Biochemist: An arginine on a loop of the target reaches toward the antibody's light chain and pairs with an aspartate there. The target is an HTH lysR-type domain-containing protein from Alphaproteobacteria, and the binder is an antibody Fv, numbered sequentially along each chain.

The target sequence is MLLMKRPIDWDDQRAFLAVLEEGSLSAAARRMGVAQPTMRARIEALERALDTTLFTRSVRGLVPTEQARALGDAARAMARASEAFVRSIGPAG

The starting design is VH: EVQLVQSGGGLVQPGRSLRLSCTASGFTFSDSAVSWVRQAPGKGLEWVGFIRNKEDKYTTEYAASVKGRFTISRDDSKSIAYLQMNSLKTEDTAVYYCTRGTFTNVYWGQGTLVTVSS VL: DVVMTQSPLSLPVTPGEPASISCRSSQSLLDSNGNILVDWYLQKPGQSPQLLIYLASERASGVPDRFSGSGSGTDFTLKISRVEAEDVGVYYCMQSRPNYQATFGPGTKVDIK

Co-folded model of the target and the binder:
């Protein structure tokens, strides 16, 4: 029997993708209509669940890691698949 | 589009002061840290210092060569960063750039020449 | 103080051939999470510098995949798999650790033979 990894919350993935695309926590918070501390908490929760660092601090400020880029690619792929699924079965009522 | 427009340079005598300005547009200035980098004529790049954004409480860091003489500040309501240069020395002669980092890039101002000469 | 050195300081190249630039730091630039805190910048003639690589190996937005970076705690390499005429300029490595004085290497001038 295989050990199951901790499930990843889709809302945390959406929050992460928003931060990555917007380039800051505050811009992502505005886009998603939530407070900035909420965005930070979601990113930190995702980092704990994945046991990895997604953003690190450099002299230029907060920058995404290789793991963040890879996770972003995966999150975009899931978003595209979700849209294709919805189109194939019609509009949700 | 993102723009960083610099002003305030010129010729000054040693011991004098000068303030450089970096006016930002095309992005939310308060979300960004601002760095200053200089380049003496015919020489390489030298980091001068930076000021962090509002989220990081506007803290500053400086290169040893300018610490105590230069002060970096910002006015988020006007989208302007400043470099106050006091007690200028001839070795401070350089083109000064302000910069803004995003996650995947760095934007640079056009550069402002400061010449410190008797 | 972290001292950054580069070799070679001058690199004549032929378009279409590979190029490699080395950078070395006087202290380890590895953070506690295993990230290597090195940036690479290119300054083309008459232009402001531009970011090429951050975290030793991550390409900045819009940077072609012919540019790649690698490194260890103190030794870093920028490679160009096939040099193009537009790659001419001065390449700088920079240590990018937070809360430290950032420092640039002396630069490597890349020019067409």
């Amino acid at each position: 029997m295989l050990l199951m990894k901790r499930p990843i919350d889709w809302d945390d993935q959406r929050a992460f993708l928003a931060v990555l695309e917007e380039g800051s926590l505050s811009a992502a918070a505005r886009r998603m209509g939530v407070a900035q501390p909420t965005m930070r908490a979601r990113i930190e929760a995702l980092e704990r669940a994945l046991d990895t660092t997604l953003f690190t601090r450099s002299v230029r400020g907060l920058v995404p890691t290789e793991q963040a880029r890879a996770l972003g690619d995966a999150a975009r792929a899931m978003a595209r698949a979700s849209e294709a699924f919805v189109r194939s079965i019609g509009p949700a009522g | 589009e993102v723009q960083l427009v610099q002003s305030g340079g010129g010729l000054v005598q040693p011991g004098r002061s000068l303030r450089l300005s970096c006016t930002a547009s095309g992005f939310t200035f308060s979300d960004s840290a601002v760095s200053w980098v200089r380049q003496a004529p015919g020489k390489g790049l030298e980091w001068v210092g930076f000021i962090r954004n509002k989220e990081d409480k506007y803290t500053t860091e400086y290169a040893a060569s300018v610490k105590g003489r230069f002060t970096i500040s910002r006015d988020d309501s006007k989208s302007i960063a400043y470099l106050q240069m006091n007690s200028l020395k001839t070795e401070d002669t350089a083109v000064y750039y302000c910069t803004r980092g995003t996650f995947t890039n760095v934007y640079w101002g056009q550069g402002t020449l400061v010449t410190v000469s008797s | 103080d972290v001292v950054m050195t580069q070799s070679p300081l001058s690199l004549p190249v032929t378009p279409g051939e590979p190029a490699s630039i080395s950078c070395r730091s006087s202290q380890s630039l590895l953070d506690s999470n295993g990230n290597i805190l090195v940036d690479w910048y290119l300054q083309k003639p008459g232009q402001s510098p531009q970011l090429l690589i951050y975290l030793a190996s991550e390409r900045a937005s819009g940077v072609p995949d012919r540019f790649s970076g690698s490194g260890s705690g103190t030794d870093f390499t920028l490679k160009i798999s096939r040099v193009e005429a537009e790659d001419v300029g001065v390449y700088y490595c920079m240590q990018s650790r937070p809360n430290y004085q950032a420092t640039f290497g002396p630069g490597t001038k890349v020019d067409i033979k």

Structural biologist: That arginine is target R60. Every structure and binding effect here is a model's prediction, and none is an experimental finding. Each round is compared with the reference, the best design so far.

Biochemist: Heavy-chain D56, in CDR-H2, forms a salt bridge with target R57. Is predicted binding diminished in the D56S variant?

Structural biologist: Yes, diminished, and the variant has no reliable pose. Serine is short and neutral, so losing the charge pair is a plausible cause.

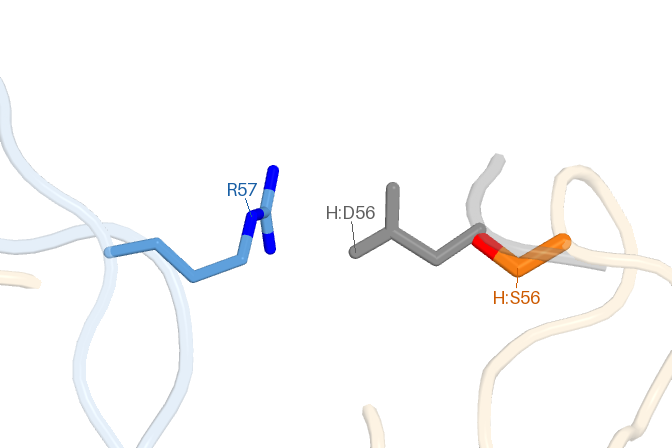
Heavy-chain D56S is overlaid on the reference pose near target R57, with the old side chain gray, the new one orange and target residues blue. Here and below, any dashes link polar atoms that lie close in one sampled model; the text goes by what most predictions agree on, which may be fewer bonds.

Biochemist: Heavy-chain F103, in CDR-H3, packs against target V19, L20, G23, F55, L62 and P64. Light-chain D39 pairs with target R60, and light-chain Y54 rests on target V63. Is heavy-chain F103P with light-chain D39L/Y54R a stronger binder?

Structural biologist: No, it's predicted to be weaker, and its placement is uncertain. Losing an aromatic ring, removing the partner of target R60 and adding positive charge nearby could each hurt.

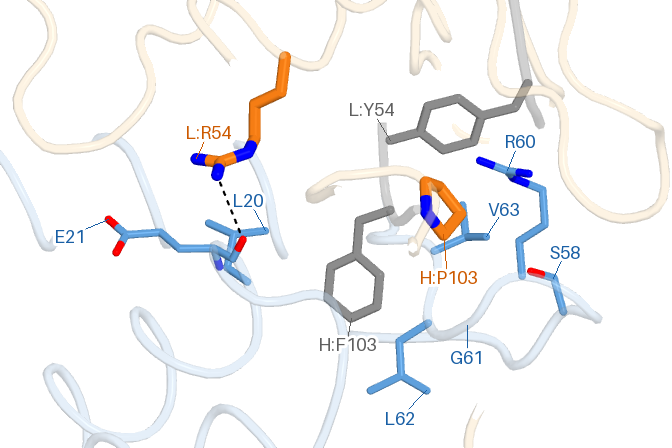
Heavy-chain F103P and light-chain Y54R are shown with target L20, R60, L62 and V63.

Biochemist: Beside that framework Y54, light-chain L55 touches target T56, V63 and T65, while light-chain R97 grazes target V59. In your view, does light-chain Y54L/L55F/R97T make the binder stick better?

Structural biologist: No, it makes predicted binding worse, with no dependable pose. Reshaping the surface against target V63 may spoil the fit, but no substitution is isolated.

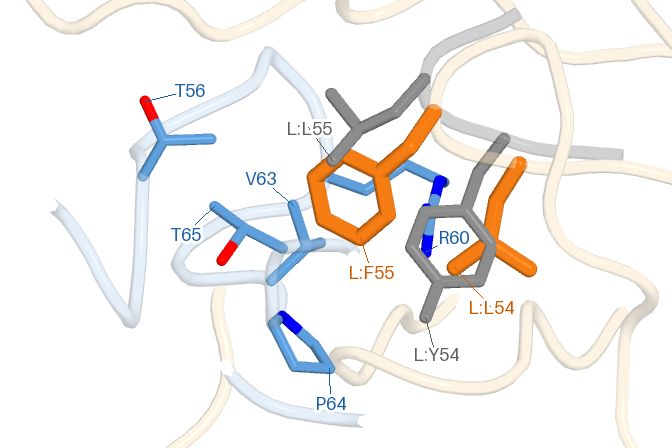
Light-chain L55F and Y54L are overlaid on the reference pose near target T56, V63 and T65.

Biochemist: Light-chain Q101, in CDR-L3, has no lasting contact with the target. Does the Q101T variant hold on more tightly?

Structural biologist: Seemingly not; its predicted grip loosens and the pose becomes uncertain. The contacts don't explain why.

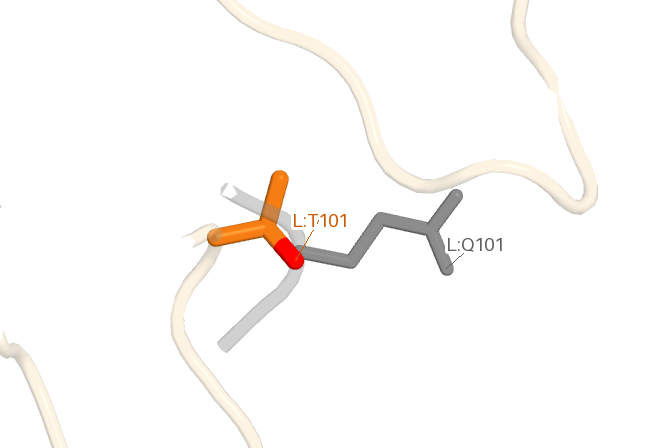
Light-chain Q101T is shown with no target residue close enough to draw.

Biochemist: Light-chain S96 makes a backbone-to-backbone hydrogen bond with target V59. Should I expect light-chain Y54F/S96T/R97Y, which also alters the contacts with target V63 and V59, to boost binding?

Structural biologist: No, expect a decline, and the model can't place this variant with confidence. A branched threonine or bulky tyrosine might disturb CDR-L3, or the lost Y54 hydroxyl might matter.

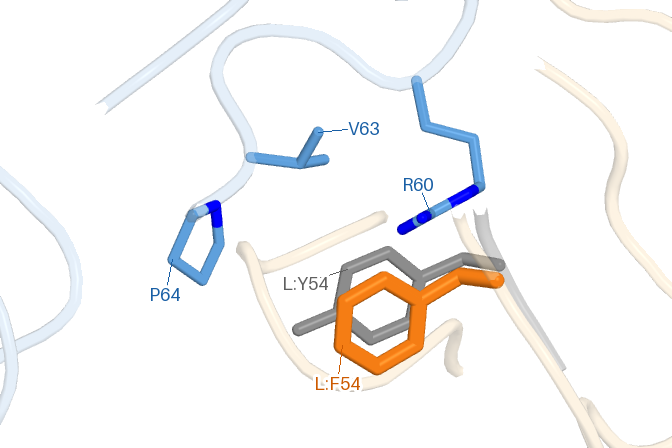
Light-chain Y54F is overlaid on the reference pose near target R60, V63 and P64.

Biochemist: Heavy-chain D31, in CDR-H1, touches and hydrogen-bonds to target S24 and forms a salt bridge with target R30. Is D31I likely to make the binder stickier?

Structural biologist: No, it's predicted to be less sticky, without a settled pose. Isoleucine offers neither charge nor side-chain hydrogen bonds, which probably suits this polar patch poorly.

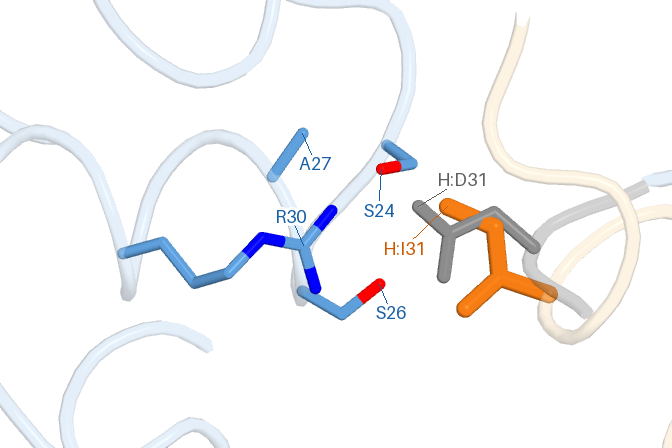
Heavy-chain D31I is overlaid on the reference pose near target S24, S26, A27 and R30.

Biochemist: Heavy-chain E55 lies against target Q36 and pairs with target R40. Heavy-chain F103 sits in its largely hydrophobic patch, and light-chain N99 has no regular contact. Is predicted binding diminished by heavy-chain E55D/F103W with light-chain N99G?

Structural biologist: No, it is greatly enhanced, and this becomes the reference. Heavy-chain D55 gives up the salt bridge but hydrogen-bonds to the backbone of target L25 and S26, to the side chains of target S26 and Q36, and through its own backbone to target R40. The shorter acid seems to fit this polar niche.

Heavy-chain W103 lies against target V63, P64 and R69, and its backbone bonds to target R60. Light-chain G99 makes no stable contact. Either heavy-chain substitution could explain the gain, but all three arrive together.

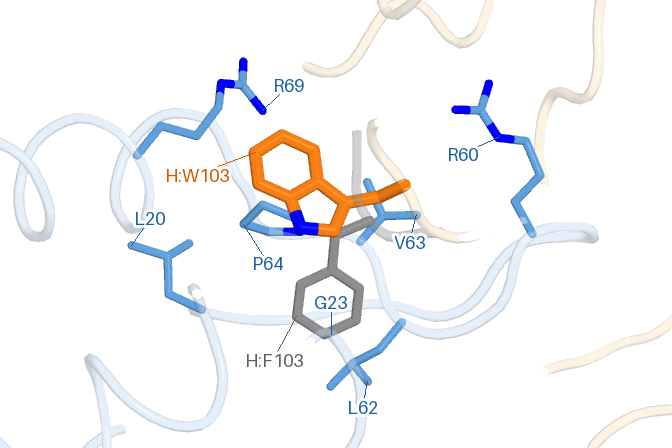
Heavy-chain F103W is shown with target L20, R60, V63, P64 and R69.

Biochemist: Heavy-chain N105, in CDR-H3, only brushes target R60. Is the N105D variant a stronger binder?

Structural biologist: No, it's predicted to bind about as well, so the reference stays. The aspartate is just as marginal a contact and forms no salt bridge.

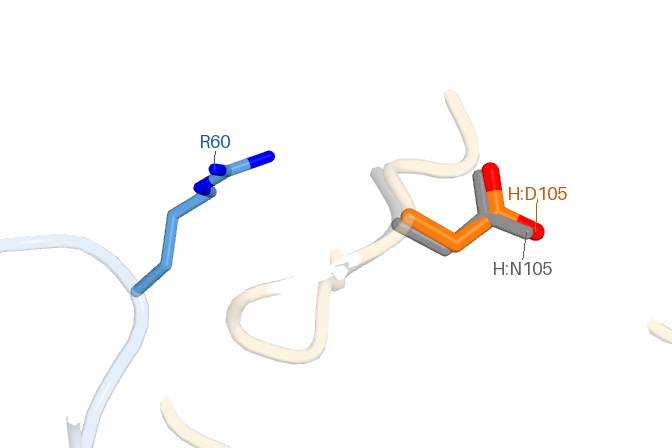
Heavy-chain N105D is shown with target R60.

Biochemist: Light-chain Q101 still has no lasting contact. Would you say Q101T makes this reference stick better?

Structural biologist: No, predicted binding stays roughly where it was, and the substitution isn't kept. The threonine stays off the target, though heavy-chain W103 gains a hydrogen bond to the backbone of target L20. The earlier penalty apparently depends on the background.

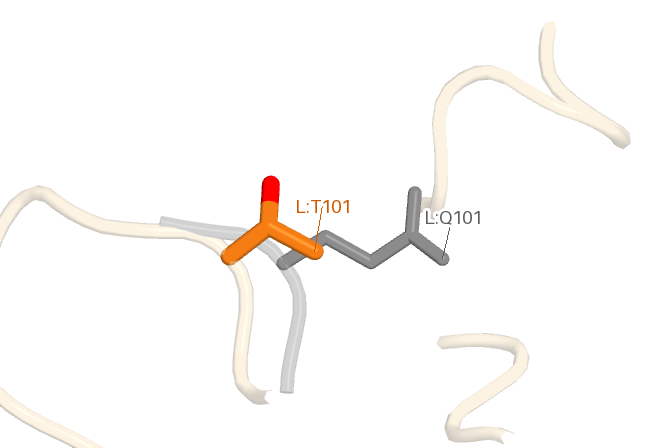
Light-chain Q101T is shown without target residues, as none lies close enough.

Biochemist: Heavy-chain S32 and T104 make no consistent contact, and heavy-chain T102 skims target R60. Does the S32F/T102R/T104Y variant hold on more tightly?

Structural biologist: Seemingly yes, by prediction, and it becomes the reference. Heavy-chain R102 lies against target E22 and G23 and hydrogen-bonds to the E22 backbone. Heavy-chain Y104 bonds to the backbone of target E21, while heavy-chain F32 has no firm contact. Longer side chains probably let CDR-H3 reach the end of this helix, though the credit can't be divided.

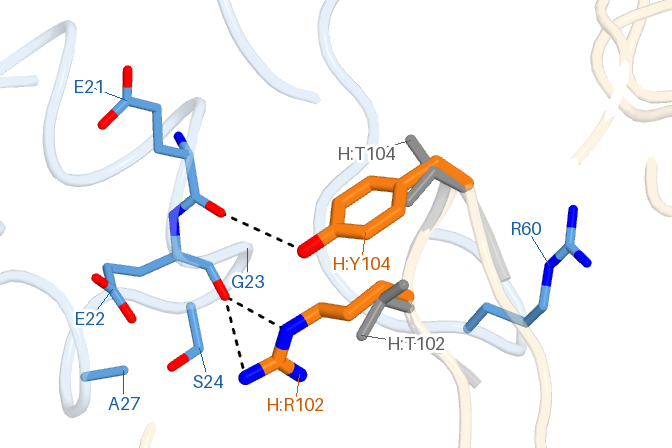
Heavy-chain T102R and T104Y are shown with target E21, E22 and G23.

Biochemist: Heavy-chain A33 grazes target V59, heavy-chain F50 packs against it, and heavy-chain D56 touches and pairs with target R57. Should I expect A33L/F50S/D56W to boost binding?

Structural biologist: No, expect a steep decline. Heavy-chain L33 reaches target V59 and G61, and heavy-chain W56 lies on target R57 and L62. But the salt bridge is gone, and heavy-chain S50 hardly reaches the valine. Added bulk apparently can't replace the charge pair and aromatic cover. That fits D56S, although these substitutions aren't separated.

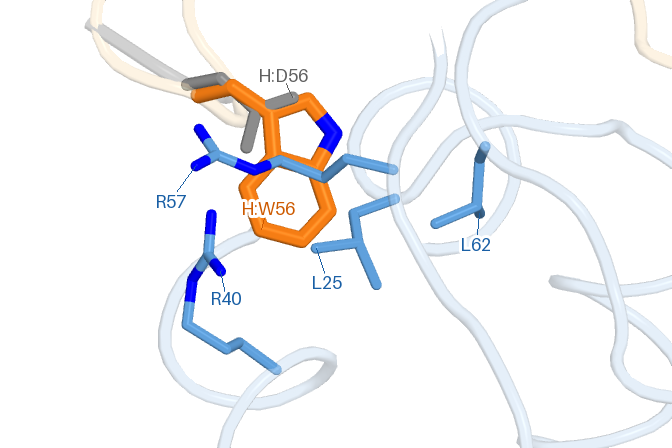
Heavy-chain D56W is shown with target L25, R40, R57 and L62.

Biochemist: Heavy-chain N105 remains at the fringe of target R60. With R102 and Y104 now beside it, is N105D likely to make the binder stickier?

Structural biologist: Yes, it's predicted to be stickier, and it becomes the reference. The aspartate still only brushes target R60, and the changes lie elsewhere. Heavy-chain D31 gains a backbone hydrogen bond to target S24 and contact with target S26, and heavy-chain F32 settles against target S24. Heavy-chain R102 loses its bond to target E22 and its contact with target G23. Since N105D was neutral before, I infer an indirect effect that depends on its neighbours.

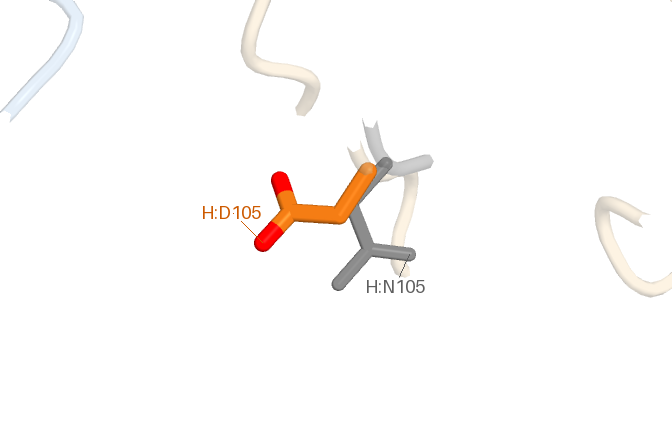
Heavy-chain N105D is shown with no target residue near enough to include.

Biochemist: Light-chain N33, in CDR-L1, rests against target T56 and T65. Is predicted binding diminished in the N33Q variant?

Structural biologist: No, it is undiminished, but no better, so the reference stays. The longer amide keeps those contacts and reaches target T53. This spot seems to accept either length.

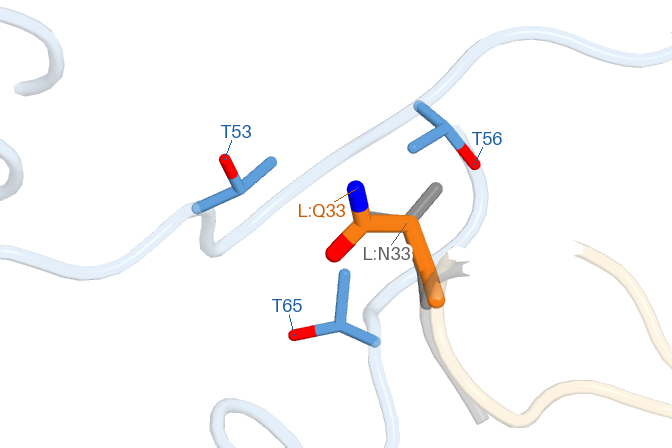
Light-chain N33Q is shown with target T53, T56 and T65.

Biochemist: Heavy-chain A33 and G101 lightly touch target V59 and R60, respectively, and light-chain A56 has no regular contact. Is heavy-chain A33G/G101M with light-chain A56G a stronger binder?

Structural biologist: No, it's predicted to bind about as well, and isn't kept. Heavy-chain M101 packs against target V59 and R60, while neither new glycine holds a contact. Heavy-chain V106 loses target R60, and light-chain N33 loses target T56, so gains and losses may cancel.

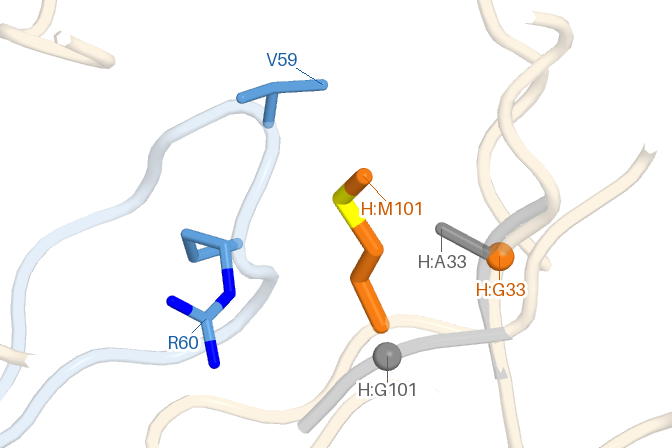
Heavy-chain G101M and A33G are shown with target V59 and R60.

Biochemist: Heavy-chain W103 now touches target L20, V63, P64 and R69, and hydrogen-bonds to the L20 backbone and to R60. Heavy-chain Y104 bonds to the backbone of target E21, and heavy-chain D105 skirts target R60. Do you think W103M/Y104N/D105Q makes the binder stick better?

Structural biologist: No, it makes predicted binding much worse. Heavy-chain M103 keeps target R60, V63 and P64 but loses L20 and R69. Heavy-chain N104 and Q105 have no lasting contacts, and heavy-chain F32 leaves target S24. The smaller residues at 103 and 104 probably can't span the site, though the blame may be shared.

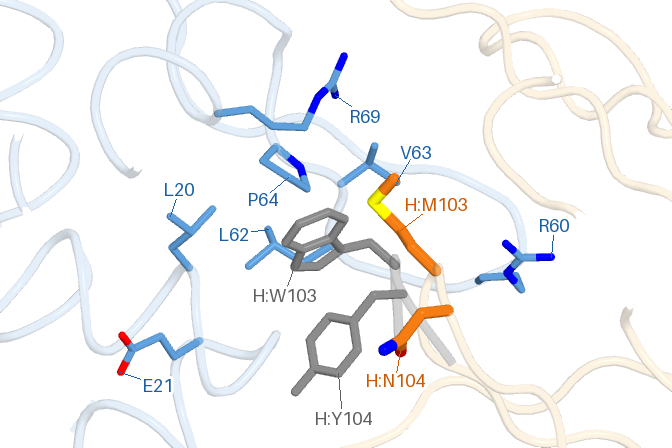
Heavy-chain W103M and Y104N are shown with target L20, E21, V63, P64 and R69.

Biochemist: Take heavy-chain W103 alone, with those same contacts from target L20 across to R69. Does the W103Y variant hold on more tightly?

Structural biologist: Seemingly not; its predicted grip loosens. Tyrosine keeps target V63 and P64 but loses L20, R69 and the bond to R60. An aromatic ring alone appears insufficient. Tryptophan's broader surface and ring NH probably both help.

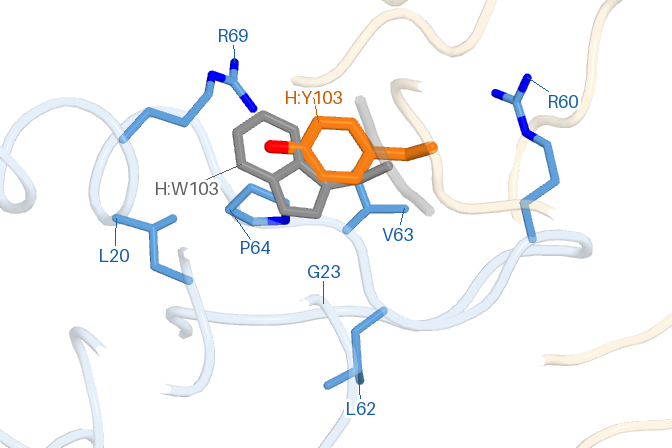
Heavy-chain W103Y is shown with target L20, R60, V63, P64 and R69.

Biochemist: Which design comes out best overall?

Structural biologist: The one carrying heavy-chain S32F/E55D/T102R/F103W/T104Y/N105D and light-chain N99G. It is predicted to bind far better than the starting design, with a confidently modelled interface.

Its sequence is VH: EVQLVQSGGGLVQPGRSLRLSCTASGFTFSDFAVSWVRQAPGKGLEWVGFIRNKDDKYTTEYAASVKGRFTISRDDSKSIAYLQMNSLKTEDTAVYYCTRGRWYDVYWGQGTLVTVSS VL: DVVMTQSPLSLPVTPGEPASISCRSSQSLLDSNGNILVDWYLQKPGQSPQLLIYLASERASGVPDRFSGSGSGTDFTLKISRVEAEDVGVYYCMQSRPGYQATFGPGTKVDIK

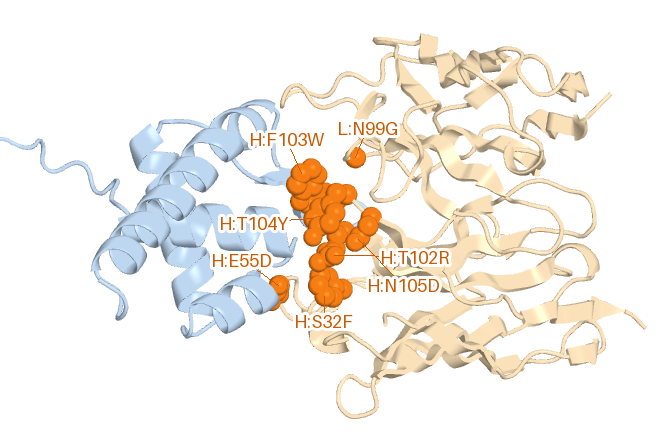
The final complex shows the target in pale blue, the binder in pale orange and the side chains that differ from the start as orange spheres.

Biochemist: So what does this target want from a binder?

Structural biologist: The predictions favor acidic partners for its arginines: heavy-chain D31 for target R30, heavy-chain D56 for target R57 and light-chain D39 for target R60. The heavy-chain pairs have the firmer support, because each is also tested alone.

They favor tryptophan at heavy-chain 103, spanning target L20, V63, P64 and R69. Less directly, they support a short acid at heavy-chain 55 beside target S26 and Q36, an aromatic at heavy-chain 50 over target V59, and tyrosine at heavy-chain 104 reaching the backbone of target E21. Heavy-chain D105 helps only in the background containing F32, R102 and Y104.

They disfavor neutral replacements for the arginine-pairing aspartates and smaller side chains at heavy-chain 103. Every combination that alters light-chain Y54 also fares worse. Extra packing alone, as at light-chain 33, brings no predicted gain.